The target was the 14 kDa phosphohistidine phosphatase from Callithrix jacchus.

Target sequence: MAAAGLAHIPDVDIDSDGVFKYVLIRIHSAPRSGAPAAESKEIVRGYKWAEYHADIYDKVSGDMQKQGCDCECLGGGRISHQSQDKKIHVYGYSMAYGPAQHSISTEKIKAKYPDYEVTWANDGY

Starting minibinder sequence: SKEAKEELHKKMKKAMKEIRDLANSPNVDESELLKLIEKHYKELYKFMKENDFPEEAFDFLKEVFEKMRDKVGDKEALDKYLRINM

Predicted complex (target, then binder):
């Protein structure tokens, strides 16, 4: 039996400083021959280079697919990252993918940035 | 289902692009833009009803389309709203 792990994939990868789009993605490892059921986890990805939420999802899901993983976009929003003040705010939505459950995203961001004030809201244009 | 959600994502992307393209067209009037917005709302609502989407999805669709409707008289505000959330 081969273990199919997702630990090598960071839970959170977001740019520093600025306001940018983000998506919450569920990734699934593909079962290997003779392996038990696939694992899954949620990851947070947000980048200044992205004009659209789909730009992020297409890039990340493509990278995951090359690793044999399948993806589902659970929604999106925006992140305001202010490293000088150690503040991150997670808010908004994606028109195409819907609002992410920002409480999930925030819990993961707090784990990466334990000294930050990390907050969320369901709205915030 | 996962397949229905992915199809909804594709339909939403197409609808938003069409609305944004019309909003940025020269000399488009408010009536034409409103008609396109309502057309997409009805089509998306029907798709979601036929595929048994949860109440939260309908609430989101309603909120997005109400916000677009409210901005039809200000094409710059509408374009900004679309650009930020697409």
């Amino acid at each position: 039996m081969a273990a199919a792990g997702l630990a090598h994939i960071p839970d959170v990868d977001i740019d520093s400083d600025g306001v940018f789009k983000y998506v919450l993605i569920r990734i699934h490892s593909a079962p290997r021959s003779g392996a038990p059921a696939a694992e899954s986890k949620e990851i947070v990805r947000g980048y200044k280079w992205a004009e659209y939420h789909a730009d992020i999802y297409d890039k990340v899901s493509g990278d995951m697919q090359k690793q044999g993983c399948d993806c589902e976009c659970l929604g999106g929003g925006r992140i305001s990252h202010q490293s000088q003040d150690k503040k991150i705010h997670v808010y908004g939505y994606s028109m195409a993918y819907g609002p992410a459950q920002h409480s999930i995203s925030t819990e993961k961001i707090k784990a990466k940035y334990p000294d930050y004030e990390v907050t969320w809201a369901n709205d915030g244009y | 289902s996962k397949e229905a959600k992915e199809e909804l994502h594709k339909k939403m992307k197409k609808a938003m692009k069409e609305i944004r393209d019309l909003a940025n067209s020269p000399n488009v009037d408010e009536s034409e833009l409103l008609k396109l917005i309502e057309k997409h709302y009805k089509e998306l609502y029907k798709f979601m009803k036929e595929n048994d989407f949860p109440e939260e999805a309908f609430d989101f669709l309603k909120e997005v389309f109400e916000k677009m409707r409210d901005k039809v008289g200000d094409k710059e505000a509408l374009d900004k709203y679309l650009r930020i959330n697409m």

All structures and changes in binding described here were predicted by computer, and none was measured in the lab.

The first design made the replacement M86->I at the binder's C-terminus, and predicted binding was sharply reduced. M86 had rested against target Y52 while its backbone hydrogen-bonded to target H53. With isoleucine, which branches close to the backbone, the binder could not be placed reliably, perhaps because this end needed a more flexible side chain. The starting design remained the parent sequence, the best so far and the basis for further replacements.

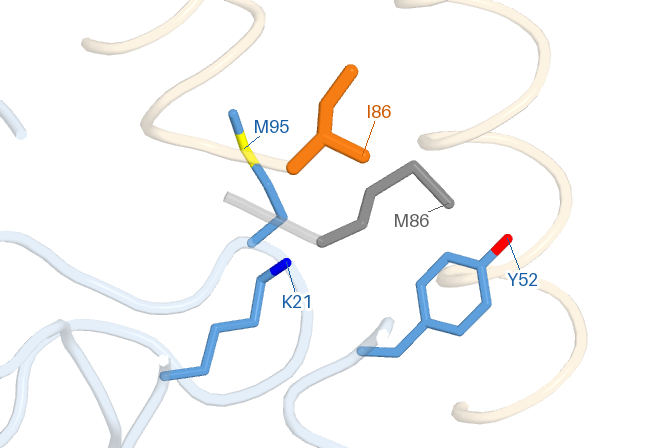
M86->I is shown with the old side chain in gray, the new one in orange, and target K21, Y52 and M95 in blue. Dashes in these pictures mark polar contacts in a single prediction; the text follows the consensus of the predictions, so the two can differ.

E63->F, in the binder's third helix, ranked better. The glutamate had only grazed target Y93, whereas the phenylalanine lay against both Y93 and Y125, although binder V64 lost its own contact with target Y93. An aromatic ring probably suited the two tyrosines, and F63 became part of the parent sequence.

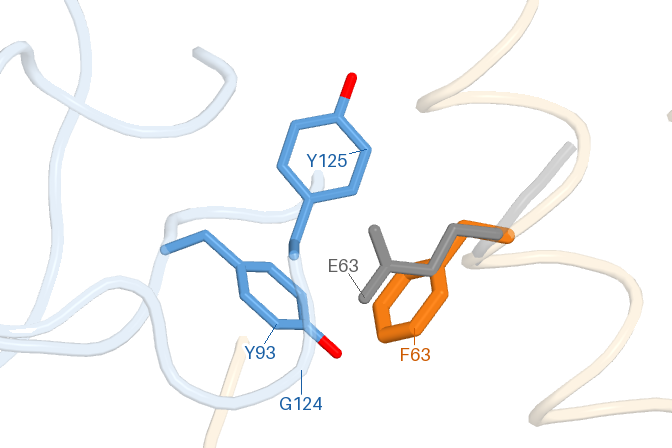
E63->F is shown beside target Y93, G124 and Y125.

With N85->W in the binder's fourth helix, predicted affinity fell steeply. The asparagine had nestled against target Y93 and M95 and formed a backbone-to-backbone hydrogen bond with M95. The variant had no dependable bound structure, so the explanation is tentative, but tryptophan may have been too bulky to let the backbones meet.

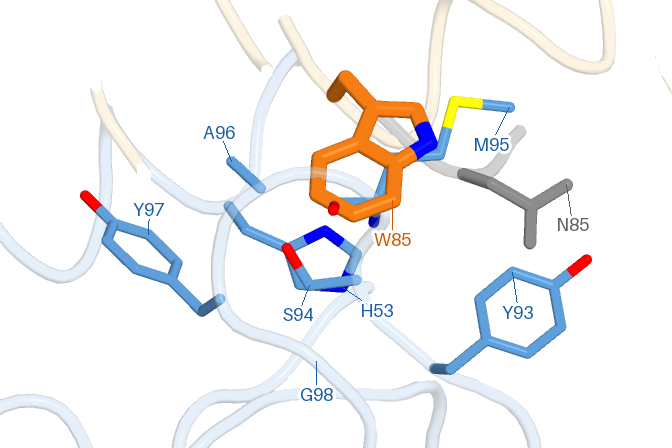
N85->W is overlaid on the parent's pose, with target H53 and Y93 through G98.

H9->Q, in the binder's first helix, left predicted binding essentially unchanged. Glutamine leaned on target Y97 as histidine had, suggesting that this contact did not require a ring. A salt bridge also appeared between binder R20 and target E51, with no evident benefit. The parent sequence kept H9.

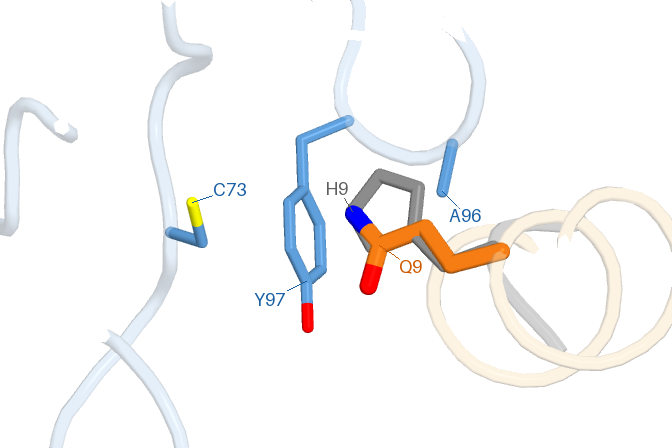
H9->Q is shown with target C73, A96 and Y97.

M86->I was tried again, now on the parent sequence containing F63, and came out behind in the prediction. This time the isoleucine kept the contact with target Y52 and the backbone hydrogen bonds to H53. Elsewhere, binder K13 shifted from target A96 to A54, and binder R20 paired with target E51. These contacts did not explain the loss, but methionine had now been preferred in both backgrounds, and it stayed.

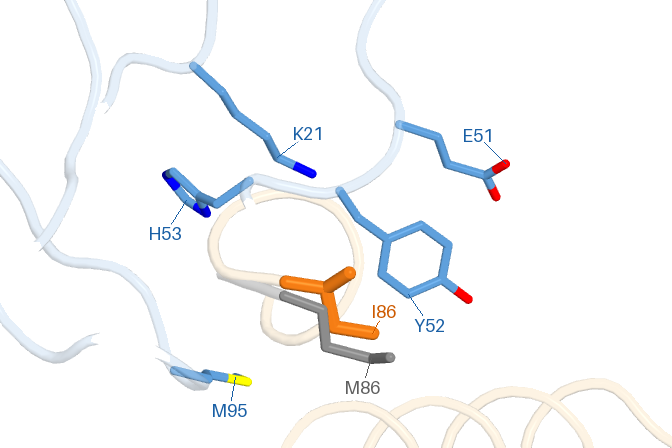
M86->I is shown among target K21, E51, Y52, H53 and M95.

The design carrying N85->D ranked far worse. Aspartate is nearly the same size as asparagine, yet the fit against target Y93 and M95 gave way to an uncertain placement of the binder. Bulk alone therefore could not account for this position's sensitivity. The site may have favored a side chain that was both compact and neutral.

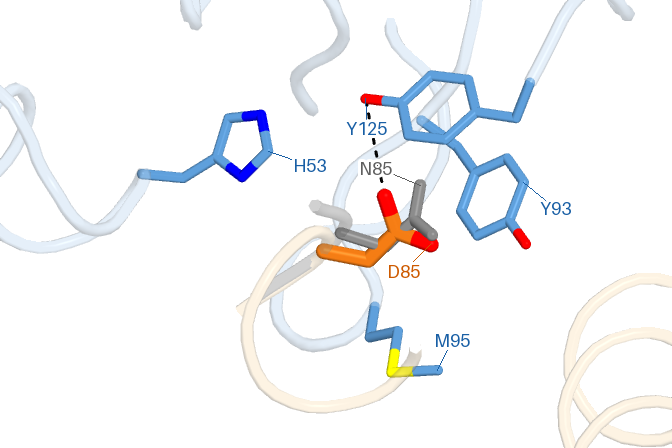
N85->D is shown with target H53, Y93, M95 and Y125.

V64->N, in the binder's third helix, greatly reduced predicted binding. Both residues touched target M95, but binder Y81 no longer packed against target Y93. New contacts from binder M68 to target M95 and from binder R20 to target E51 did not compensate. A polar amide was probably a poor substitute for valine among the hydrophobic side chains surrounding target M95, and the replacement was dropped.

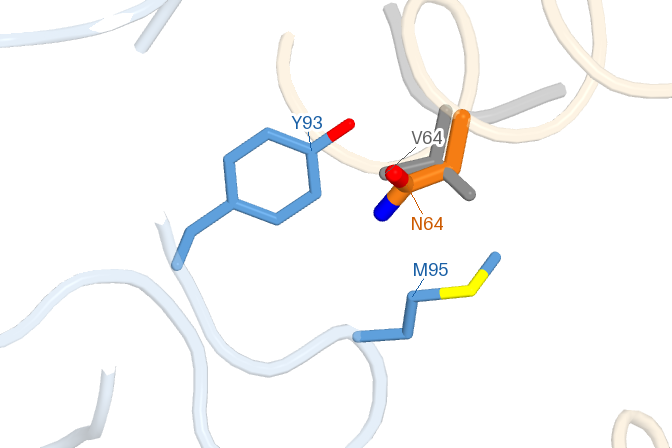
V64->N is shown next to target Y93 and M95.

Next came M12->F in the binder's first helix, which finished far behind the parent sequence in the prediction. Methionine had sat against target A96. Phenylalanine reached both A96 and M95, while binder K13 lost touch with target A96. The rigid ring may have crowded a spot that a flexible chain filled comfortably, so reaching more of the target brought no advantage.

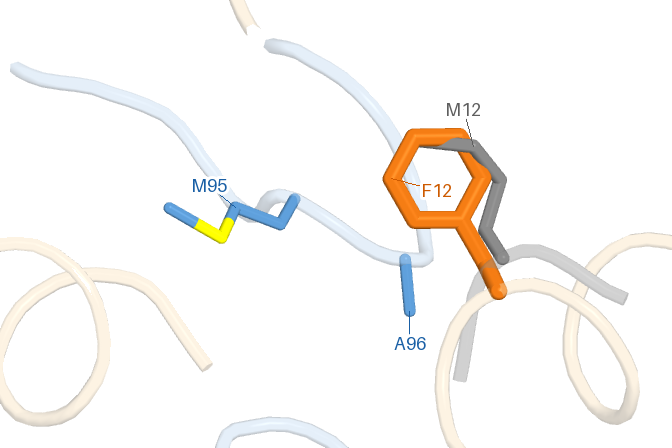
M12->F is shown beside target M95 and A96.

R20->E reversed a charge farther along the same helix, and predicted affinity rose. The arginine had only skimmed target E51 and Y52, and the glutamate only skimmed Y52, so direct contacts offered little explanation. Nor did simple charge pairing, which would have favored arginine near the acidic target E51. E20 was carried forward alongside F63.

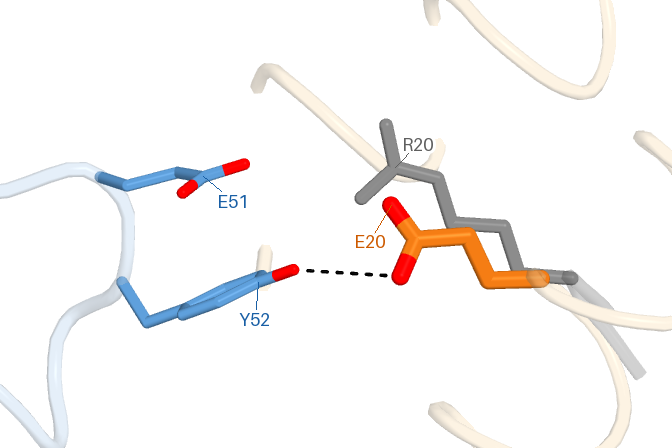
R20->E is shown near target E51 and Y52.

K2->R, at the start of the binder's first helix, improved predicted binding. Lysine had formed a salt bridge with target D70. Arginine kept it, added another with target E72, hydrogen-bonded to the backbone of target C71, and lay against target E72 and R32. This brought two positive charges close together, but binder E3 and E6 also formed salt bridges with target R32, possibly easing the repulsion. Arginine's broad guanidinium group can engage several partners at once, which likely suited this patch. R2 joined the parent sequence.

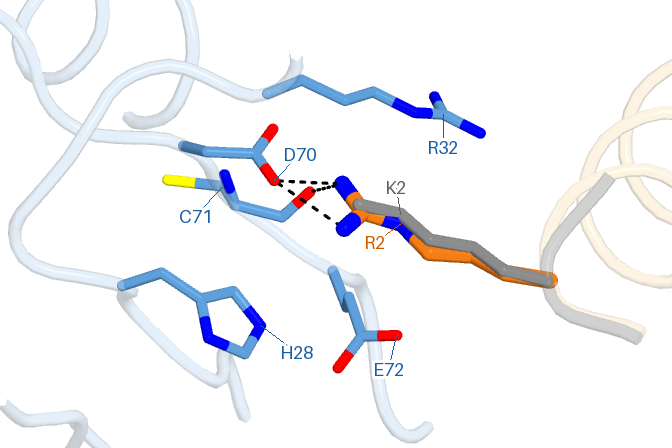
K2->R is shown with target H28, R32, D70, C71 and E72.

Back in the binder's fourth helix, N85->R ranked worse. Arginine preserved asparagine's contacts with target Y93 and M95, including the backbone pairing, and added a backbone hydrogen bond to target H53. However, it also put a positive charge near target R78. That repulsion may have outweighed the extra bond, again consistent with a preference for a compact, neutral residue.

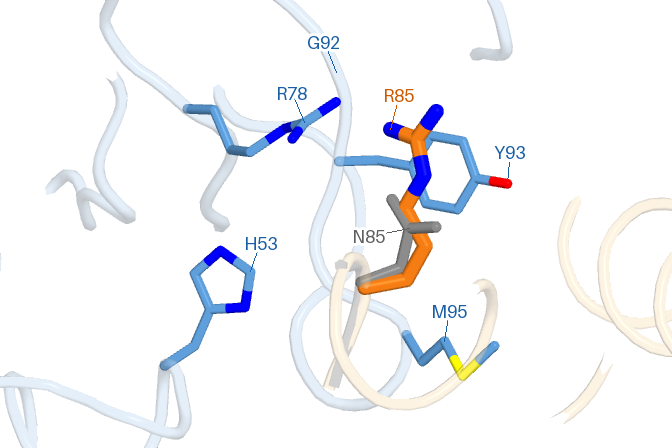
N85->R is shown among target H53, R78, G92, Y93 and M95.

When H9->Q was repeated on the updated parent sequence, predicted affinity held about steady. The glutamine maintained the contact with target Y97 and this time also hydrogen-bonded to the backbone of target C73. Such a bond may merely replace one with water, which could explain the lack of gain. H9 was retained.

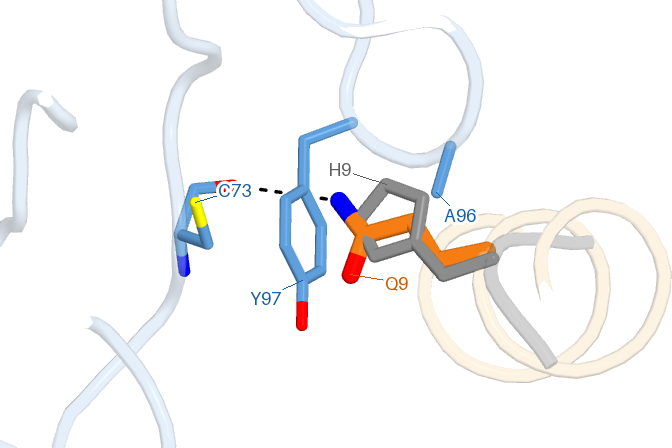
H9->Q is shown alongside target C73, A96 and Y97.

N27->E, in a binder loop, ranked about level with the parent sequence. Neither residue made lasting contact with the target, so the added charge probably sat too far away to matter. The replacement was not adopted.

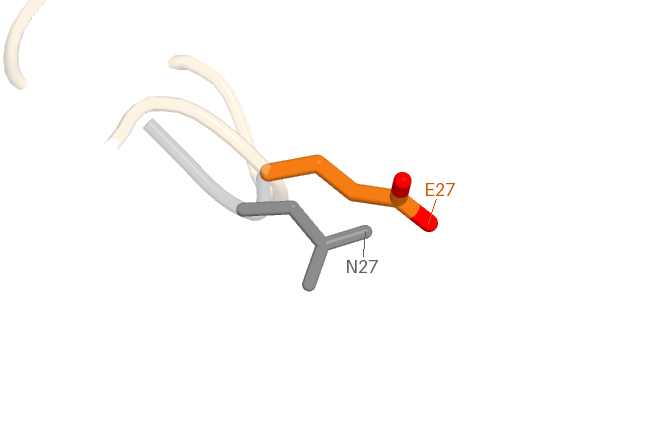
N27->E is shown with no target residue near enough to draw.

With E3->W in the binder's first helix, predicted binding was again about unchanged. The salt bridge to target R32 disappeared, the tryptophan found no consistent partner, and binder E20 came close to the similarly charged target E51. The lost bridge seemed dispensable, perhaps because binder E6 still paired with target R32. The parent sequence kept E3.

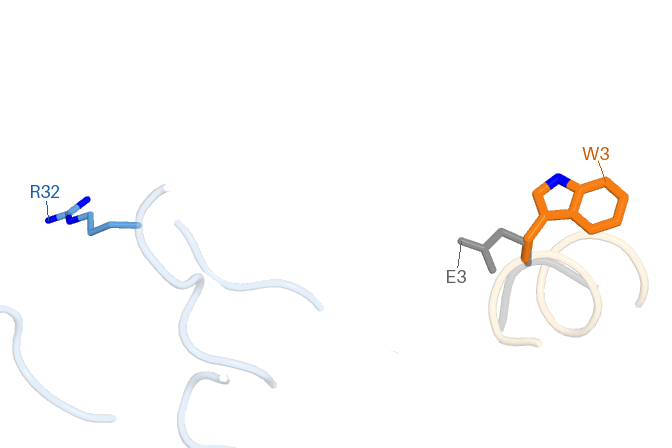
E3->W is shown near target R32.

F63->E restored the binder's original residue and came out roughly even in the prediction. The ring's contacts with target Y93 and Y125 dwindled to a light brush with Y93, but binder V64 regained target Y93 and binder Y81 regained target Y125. Those neighbors may have compensated, and the earlier benefit of F63 apparently depended on the rest of the sequence. With nothing gained by reverting, F63 stayed.

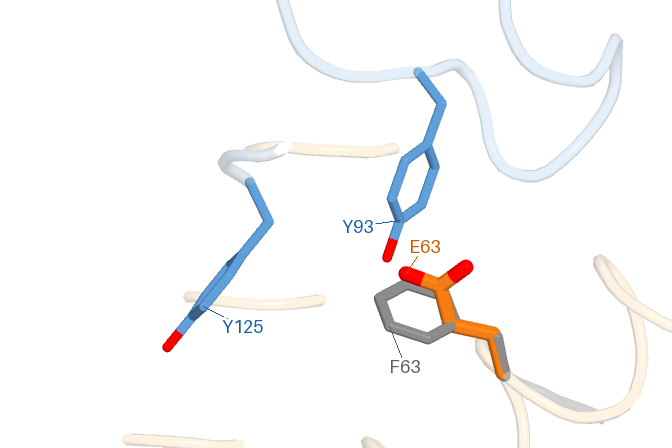
F63->E is shown beside target Y93 and Y125.

L82->M, in the binder's fourth helix, made no clear difference to predicted affinity. Both side chains rested on target M95, suggesting that either medium-sized hydrophobic residue could serve. L82 remained in the parent sequence.

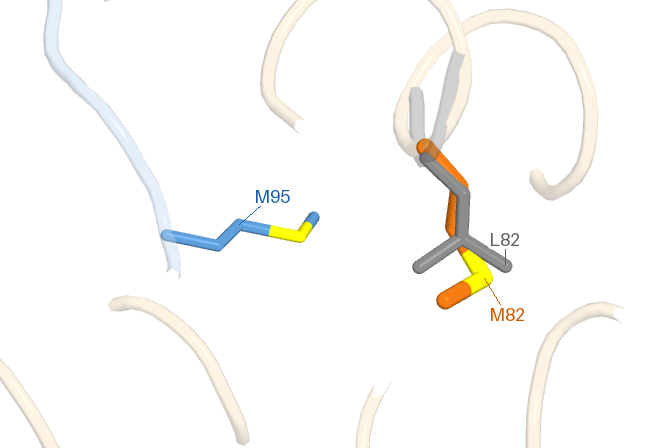
L82->M is shown next to target M95.

E20->R undid the charge reversal in the binder's first helix, and the design ranked about the same. Arginine hydrogen-bonded to target Y52, which glutamate had hardly reached. The earlier advantage of glutamate did not reappear in this background, arguing against a firm charge preference here. E20 was left in place.

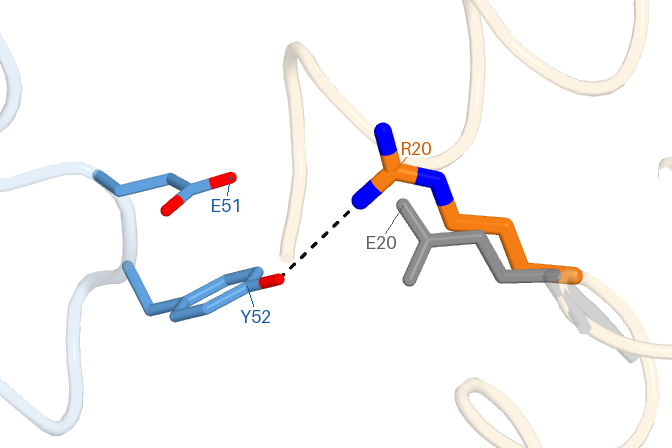
E20->R is shown with target E51 and Y52.

The best design overall combined K2->R, R20->E and E63->F. It ranked far better than the starting design, and its interface was predicted with confidence.

Final sequence: SREAKEELHKKMKKAMKEIEDLANSPNVDESELLKLIEKHYKELYKFMKENDFPEEAFDFLKFVFEKMRDKVGDKEALDKYLRINM

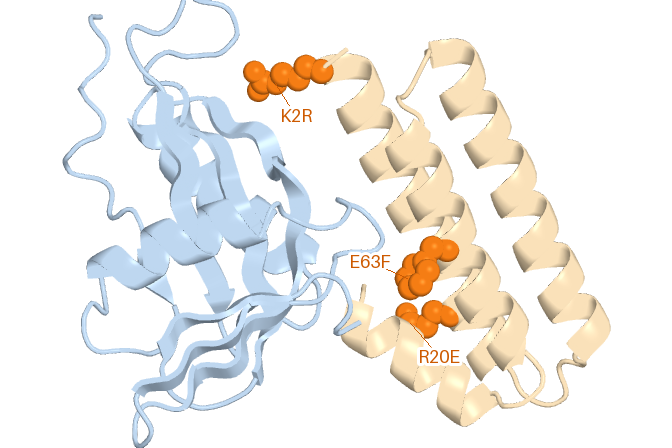
The whole final complex is shown with the target in pale blue, the binder in pale orange, and the side chains changed by K2->R, R20->E and E63->F as orange spheres.

Taken together, the predictions favored a binder that wrapped the target loop from Y93 to P99 in mostly hydrophobic side chains. Binder M16, F60, V64, Y81 and L82 gathered around target M95, although M16, F60 and Y81 were never varied. Binder position 64 did better with nonpolar valine than with asparagine, and position 12 with flexible methionine than with an aromatic ring. Position 82 accepted leucine or methionine, and position 9 histidine or glutamine. At the binder's C-terminus, where its backbone paired with target M95 and H53, the preference was for compact, neutral N85 followed by unbranched M86.

At the binder's other end, the predictions favored arginine at position 2, facing target D70, C71 and E72. Binder F63 and E20 each helped when introduced, but either could later be reverted alone without a clear cost. The choices to avoid on the binder were a bulky or charged residue at 85, isoleucine at 86, a polar amide at 64 and phenylalanine at 12.